Target, bacterial ribosome-binding factor A: MAVKKRRQEKICAFLRNIISSFIKTRIDKRIIVTVMRVEITDDLEQAKIFVSVFPDEKEKNILKLLDDLKPELVYYIRKQIKSFLPDIFFEIDKSIKLERKIEEALKNNGHVAPATRDPAKLDK

Starting minibinder: HRRRRRWIRVGFSEDQIRFLYLLHELADRNEGSPYGEDFIQLARLFQEIQHEDDDEELADRFEHELQRLLNNGDFDGETREIIREALDDFRKML

Predicted structure:
Amino acid sequence: MAVKKRRQEKICAFLRNIISSFIKTRIDKRIIVTVMRVEITDDLEQAKIFVSVFPDEKEKNILKLLDDLKPELVYYIRKQIKSFLPDIFFEIDKSIKLERKIEEALKNNGHVAPATRDPAKLDK
Amino acid sequence: HRRRRRWIRVGFSEDQIRFLYLLHELADRNEGSPYGEDFIQLARLFQEIQHEDDDEELADRFEHELQRLLNNGDFDGETREIIREALDDFRKML
Repeated sequence: MAVKKRRQEKICAFLRNIISSFIKTRIDKRIIVTVMRVEITDDLEQAKIFVSVFPDEKEKNILKLLDDLKPELVYYIRKQIKSFLPDIFFEIDKSIKLERKIEEALKNNGHVAPATRDPAKLDK
Repeated sequence: HRRRRRWIRVGFSEDQIRFLYLLHELADRNEGSPYGEDFIQLARLFQEIQHEDDDEELADRFEHELQRLLNNGDFDGETREIIREALDDFRKML
């Protein structure tokens, strides 16, 4: 249990680091693409890479680009590690959009936010 | 309810996410000016600071760049307040 968690954390940290490096040289300098988090399954077979994209209108284009670049990314990673590599999936992270919505709601309600970051008010 | 999947997560903390929001806001507010590019590059640099090696040096560079923008930039009061908040938040994360 504990040993498995530590290995998964190491793999997540490695993936965050190496994918960020890969993106840095392959994405238009005027677009912010941030690897916000990495999640990996217990069996180490799948990893989700959550990215935020600025400006927002570039999200779909960047997600498609990352999917198209995935074989090159796998090759880039394979040059650096000899062990197995989980299947990699890119997803859009919505955390920054949530922060924007919270900030906008607080300004409209006149609150200065000593804020809880609790998303309890989120309705879809 | 505490039904969690068996996924391990490594990522930015809530404070770091808030900080990135501020950088995105600054970039958006300054779209079309030379300052917009500065804030975009700062957001990209922040991601690099998450790497283990030499992030103390990168962190110092980041702070000085943000302070330089606050000191020398031509911003309205609301934008200046966001820059000050960002700088203060960055220092707390160090």

The site spans the target's strand residues Ile32 to Val38 and Phe54, with helices on either side, one carrying Arg16 and Ser20, another Ile96, Glu99 and Glu103. The binder meets it with an N-terminal loop and its first two helices. All structures and binding effects here are computed, not measured.

The first mutant combines Arg18Phe and Tyr21His, and gives a large predicted loss. No reliable complex emerges. Binder Arg18 normally forms salt bridges with target Glu99 and Glu103, while Tyr21 lies against that same helix. Phenylalanine cannot pair with an acid and histidine covers less surface, so either substitution could be responsible.

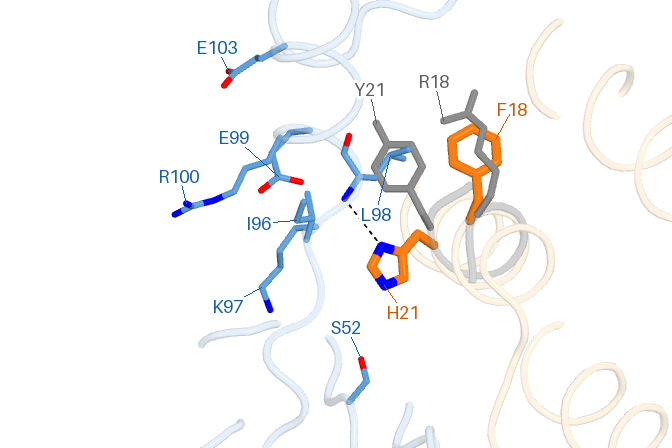
Arg18Phe and Tyr21His near target Ile96, Glu99, Arg100 and Glu103, with old side chains gray, new ones orange and target residues blue. Each close-up shows one of several predicted models, with close polar atoms joined by dashes; some don't hold up in repeat predictions, and the text doesn't count them.

Ile40Val leaves predicted binding essentially unchanged. Valine touches target Arg30 and Ile32 just as isoleucine does, suggesting that the extra carbon adds little. The starting design remains the running best.

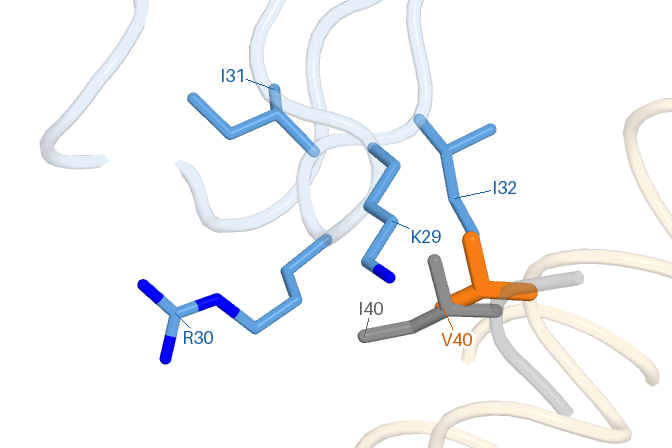
Ile40Val beside target Arg30 and Ile32.

Val10Lys makes a far poorer predicted binder, with no trustworthy placement. Binder Val10 rests against target Glu9 and Cys12 and pairs its backbone with Val38. A long, charged side chain probably fits badly where a compact, branched one sits.

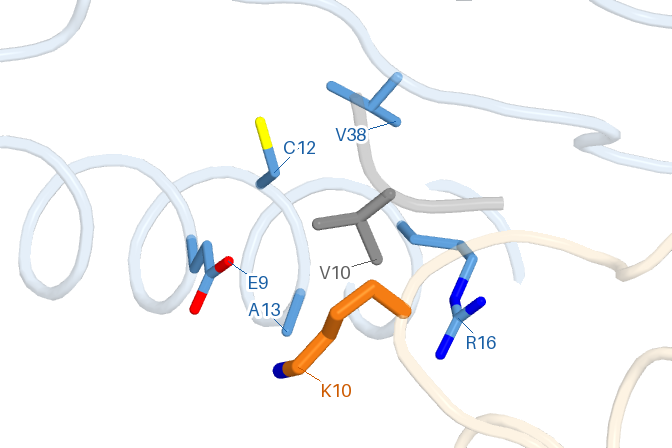
Val10Lys, laid onto the earlier pose, with target Glu9, Cys12 and Val38.

Together, Ile8Arg, Ile17Ser and Ala27Phe bring a large predicted loss. The original residues contact separate patches of the target: Ile8 meets Gln8, Glu9 and Ile40, Ile17 meets Met36 and Ser95, and Ala27 meets Phe54. Lost nonpolar contact or added bulk could matter, but the mutant's position is too uncertain to tell.

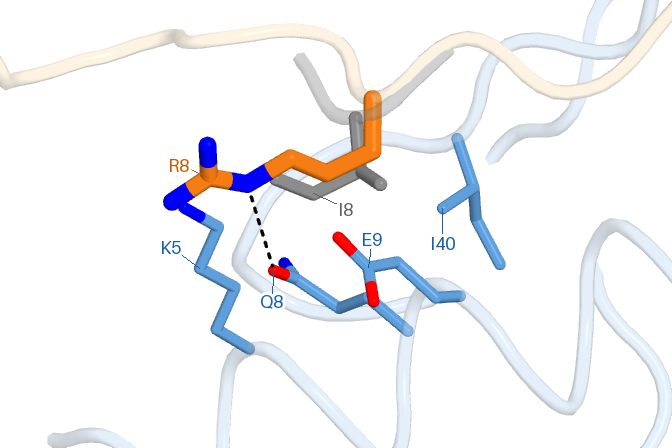
Ile8Arg near target Lys5, Gln8, Glu9 and Ile40.

With Arg6Ala and Glu14Leu, predicted binding falls sharply and the complex becomes uncertain. Binder Arg6 touches target Asp42 and shares a backbone hydrogen bond with it, while Glu14 has no lasting contact. Alanine could keep that bond, so the contacts hardly explain so large an effect.

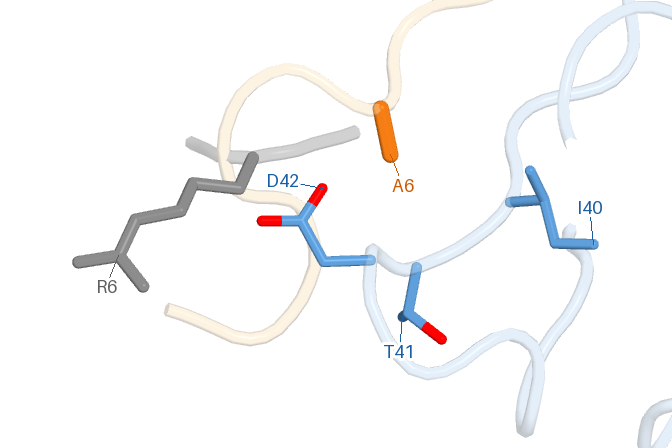
Arg6Ala, laid onto the earlier pose, beside target Ile40, Thr41 and Asp42.

Gly11Ala yields a predicted gain and becomes the running best. Glycine only grazes the target, whereas alanine rests against target Arg37. Binder Leu20 also picks up target Thr34 and Ile96, although Ile17 loses Met36. The methyl group may both fill a small gap and restrain the loop.

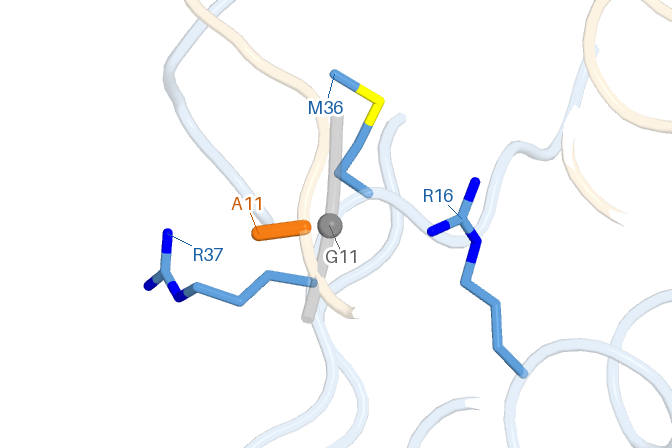
Gly11Ala near target Arg16, Met36 and Arg37.

On this new background, Ala11Tyr with Gln47His causes a large predicted loss, leaving no dependable complex. Tyrosine puts a bulky ring where alanine meets target Arg37. Histidine replaces a glutamine that hydrogen-bonds to target Ser20 and the backbone of Val33 and Val35.

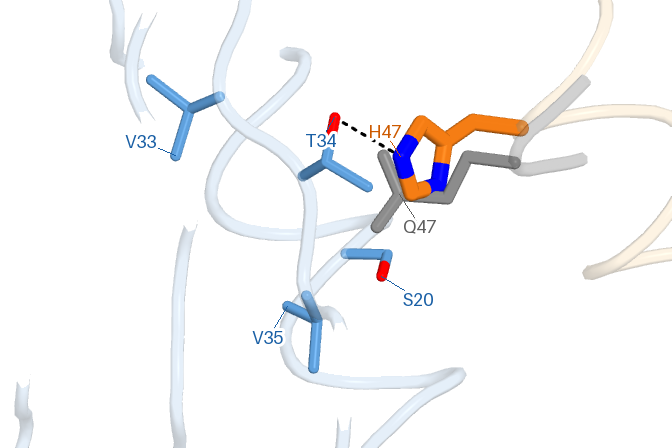
Gln47His among target Ser20, Val33, Thr34 and Val35.

Gln47His alone is a poorer predicted binder, though less drastically so. Histidine keeps the bond to target Ser20 but loses both bonds to the strand backbone. An amide, with its separate donor and acceptor, seems better suited to this exposed strand edge. The comparison also suggests that Tyr11 adds to the previous mutant's loss.

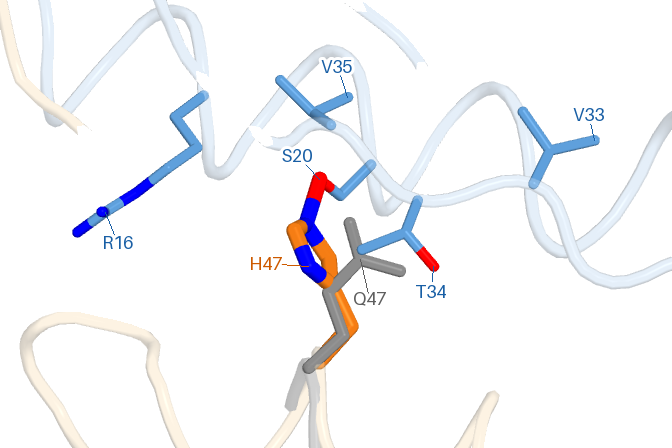
Gln47His with target Arg16, Ser20 and Val33 to Val35.

Val10Ala, Ile17Met and Ile40Val together produce a large predicted loss and no credible pose. Ile40Val is neutral in the starting design, so suspicion falls on the other two. Alanine offers less surface to target Cys12, and methionine changes the shape presented to target Ser95.

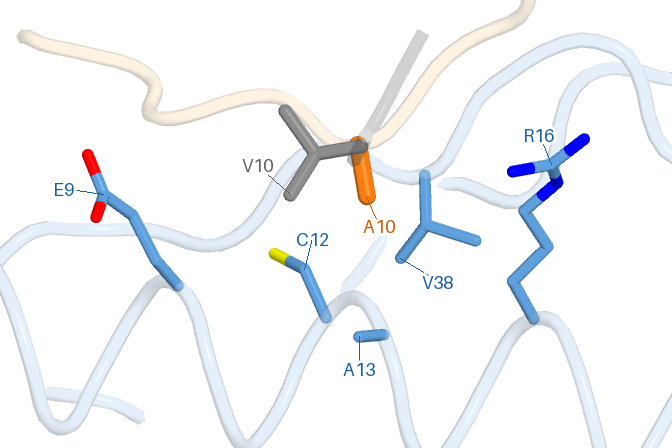
Val10Ala near target Glu9, Cys12, Ala13 and Val38.

Ala11Ile, Gly36Asn and Glu78Arg make no clear difference to predicted binding. Binder Ile11 contacts target Arg16 and Met36 and takes over the backbone bond to Met36 from Phe12, while binder Val10 loses its bond to target Val38. The loop appears to trade one arrangement for another. Binder positions 36 and 78 make no persistent contact before or after.

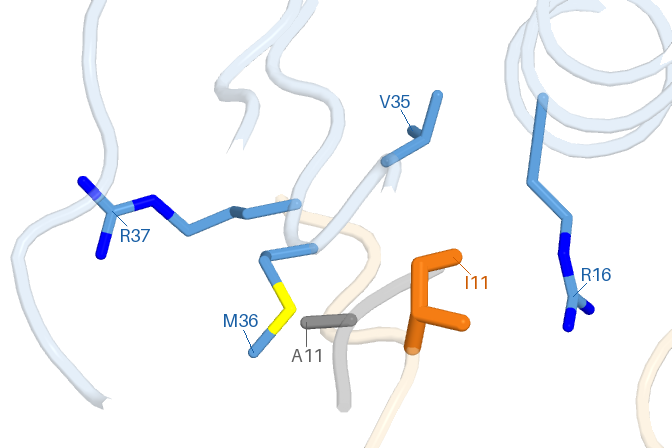
Ala11Ile beside target Arg16, Met36 and Arg37.

The mutant with Phe12Met, Glu14Arg and Arg44His is a better predicted binder, and all three substitutions are carried forward. Binder Met12 keeps the packing and backbone bond with target Met36 but gives up Thr34. His44 bonds to the target backbone at Lys29, where arginine used Ile31. Arg14 only brushes target Ile102, though a positive charge may suit that helix's glutamates. No one substitution can take the credit.

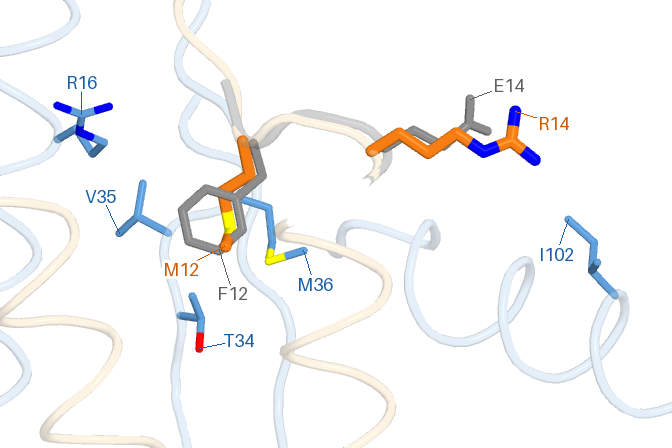
Phe12Met and Glu14Arg with target Thr34, Met36 and Ile102.

Ile8Asp with Gln47Asn gives a predicted gain, making this the running best. Binder Asn47 preserves the hydrogen bonds that glutamine now makes to target Thr34 and the Val33 backbone, so a shorter amide still reaches. Binder residue 8 leaves target Lys5, Gln8, Glu9 and Ile40, and its backbone bonds to Arg16 instead. Binder Gln50 also bonds to that arginine, while Arg5 and Arg6 lose contacts. The loop evidently rearranges, but the two substitutions' contributions cannot be separated.

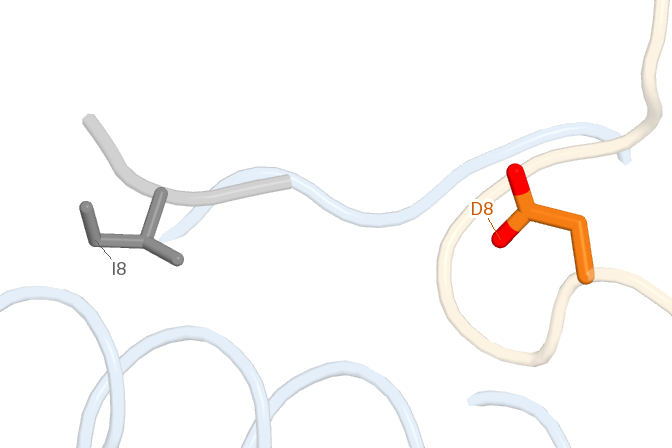
Ile8Asp, with the old binder laid onto the new pose and no target residue close enough to draw.

Predicted binding holds level with Gly36Tyr, Ile40Leu and Ala43Met. All three new side chains reach target Phe54, and Leu40 and Met43 retain contact with target Ile32. Elsewhere a salt bridge to target Arg30 appears, and contacts with target Ala13 and Asn17 disappear. More contact around Phe54 does not automatically help.

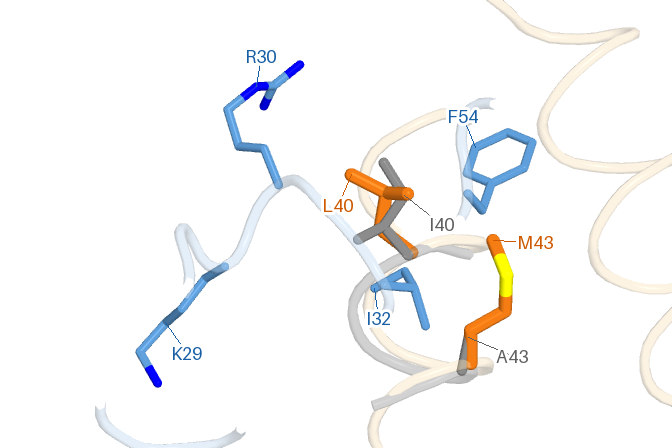
Ile40Leu and Ala43Met near target Arg30, Ile32 and Phe54.

Met12Leu with Gly36Tyr is about neutral in the prediction. Leucine reproduces methionine's packing and backbone bond with target Met36, as a similarly sized nonpolar residue might. Binder Tyr36 again reaches target Phe54 without evident benefit.

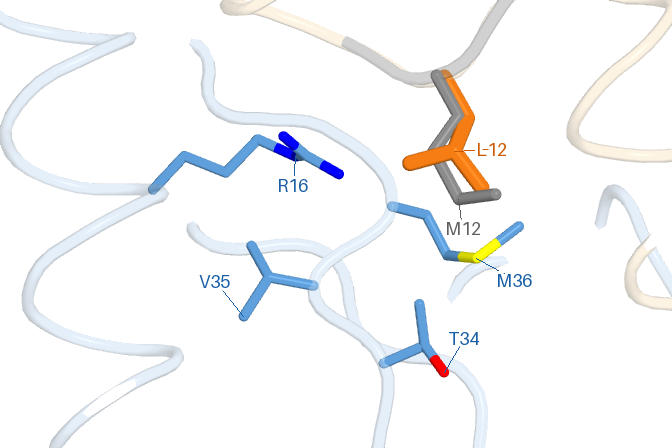
Met12Leu beside target Thr34, Val35 and Met36.

Pairing Arg9Gly with Met12Leu brings neither a predicted gain nor a loss. Leucine again holds target Met36, while glycine gives up arginine's contact with target Ala13. Binder Arg6 and Trp7 regain contacts around target Glu39 to Asp42, possibly offsetting this and the loss of the bond from binder Gln50 to target Arg16.

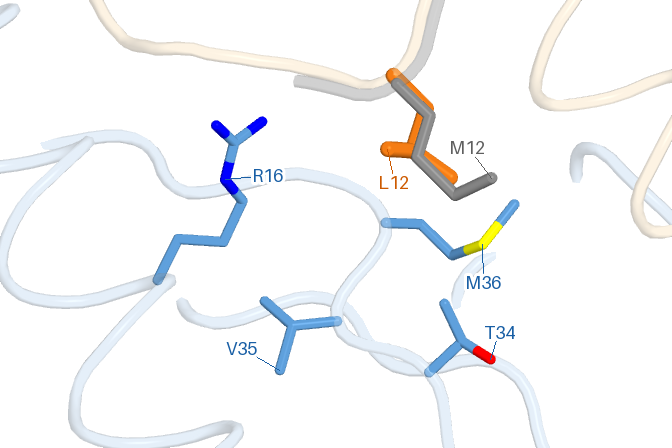
Met12Leu with target Arg16, Thr34 and Met36.

Arg9Gly, His24Lys and Asp28Ala add up to a predicted loss. Binder Lys24 gains a hydrogen bond to target Ser52 and keeps Phe54, but loses Ile96. Binder Ala28 still touches target Phe54. Since Arg9Gly is tolerated in the previous mutant, the helix substitutions are likelier causes, perhaps because a ring suits this nonpolar patch better than a charged chain.

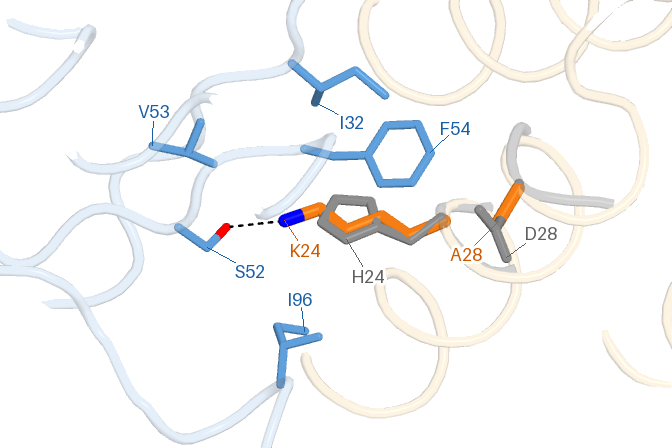
His24Lys and Asp28Ala near target Ser52, Phe54 and Ile96.

Ile17Glu with Leu20Phe is a much poorer predicted binder, and cannot be placed with confidence. The original pair covers target Thr34, Met36, Ser95 and Ile96. Glutamate would bring charge into this largely nonpolar contact, and phenylalanine may crowd it.

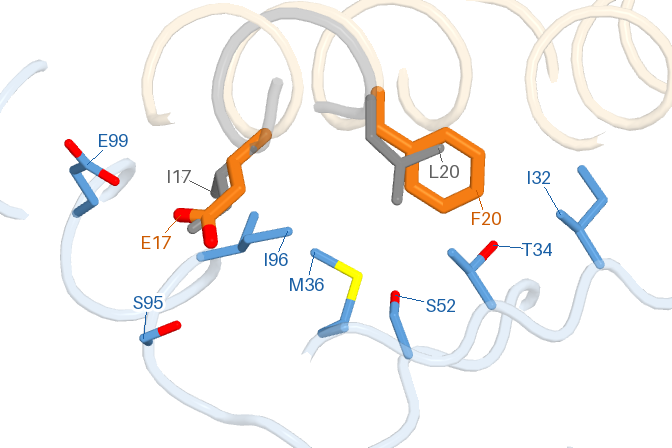
Ile17Glu and Leu20Phe among target Thr34, Met36, Ser95 and Ile96.

The best design overall carries Ile8Asp, Gly11Ala, Phe12Met, Glu14Arg, Arg44His and Gln47Asn. It is a far better predicted binder than the start, with a confidently modelled interface in which binder Arg14 forms a salt bridge with target Glu99.

Final sequence: HRRRRRWDRVAMSRDQIRFLYLLHELADRNEGSPYGEDFIQLAHLFNEIQHEDDDEELADRFEHELQRLLNNGDFDGETREIIREALDDFRKML

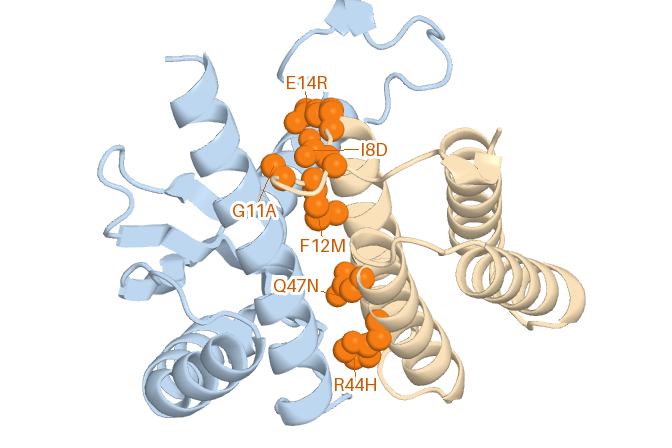
The final complex, with the target pale blue, the binder pale orange and changed side chains as orange spheres.

The predictions favor a binder that engages the target's strand from both sides. In the binder's loop, Val10 and a nonpolar residue at 12, such as methionine or leucine, pair their backbones with target Val38 and Met36, and alanine is preferred to glycine between them. At binder position 47, an amide suits target Val33 and Thr34 better than histidine does.

Along the binder's first helix, the favored designs keep aliphatic side chains at 17 and 20 over target Met36, rings at 21 and 24 against Ile96, and arginines facing Glu99 and Glu103, though the evidence comes only from combined substitutions. The predictions argue against lysine at binder position 10, and more tentatively against tyrosine at 11 or replacing Ile17. Extra bulk from the second helix toward target Phe54 brings no predicted reward.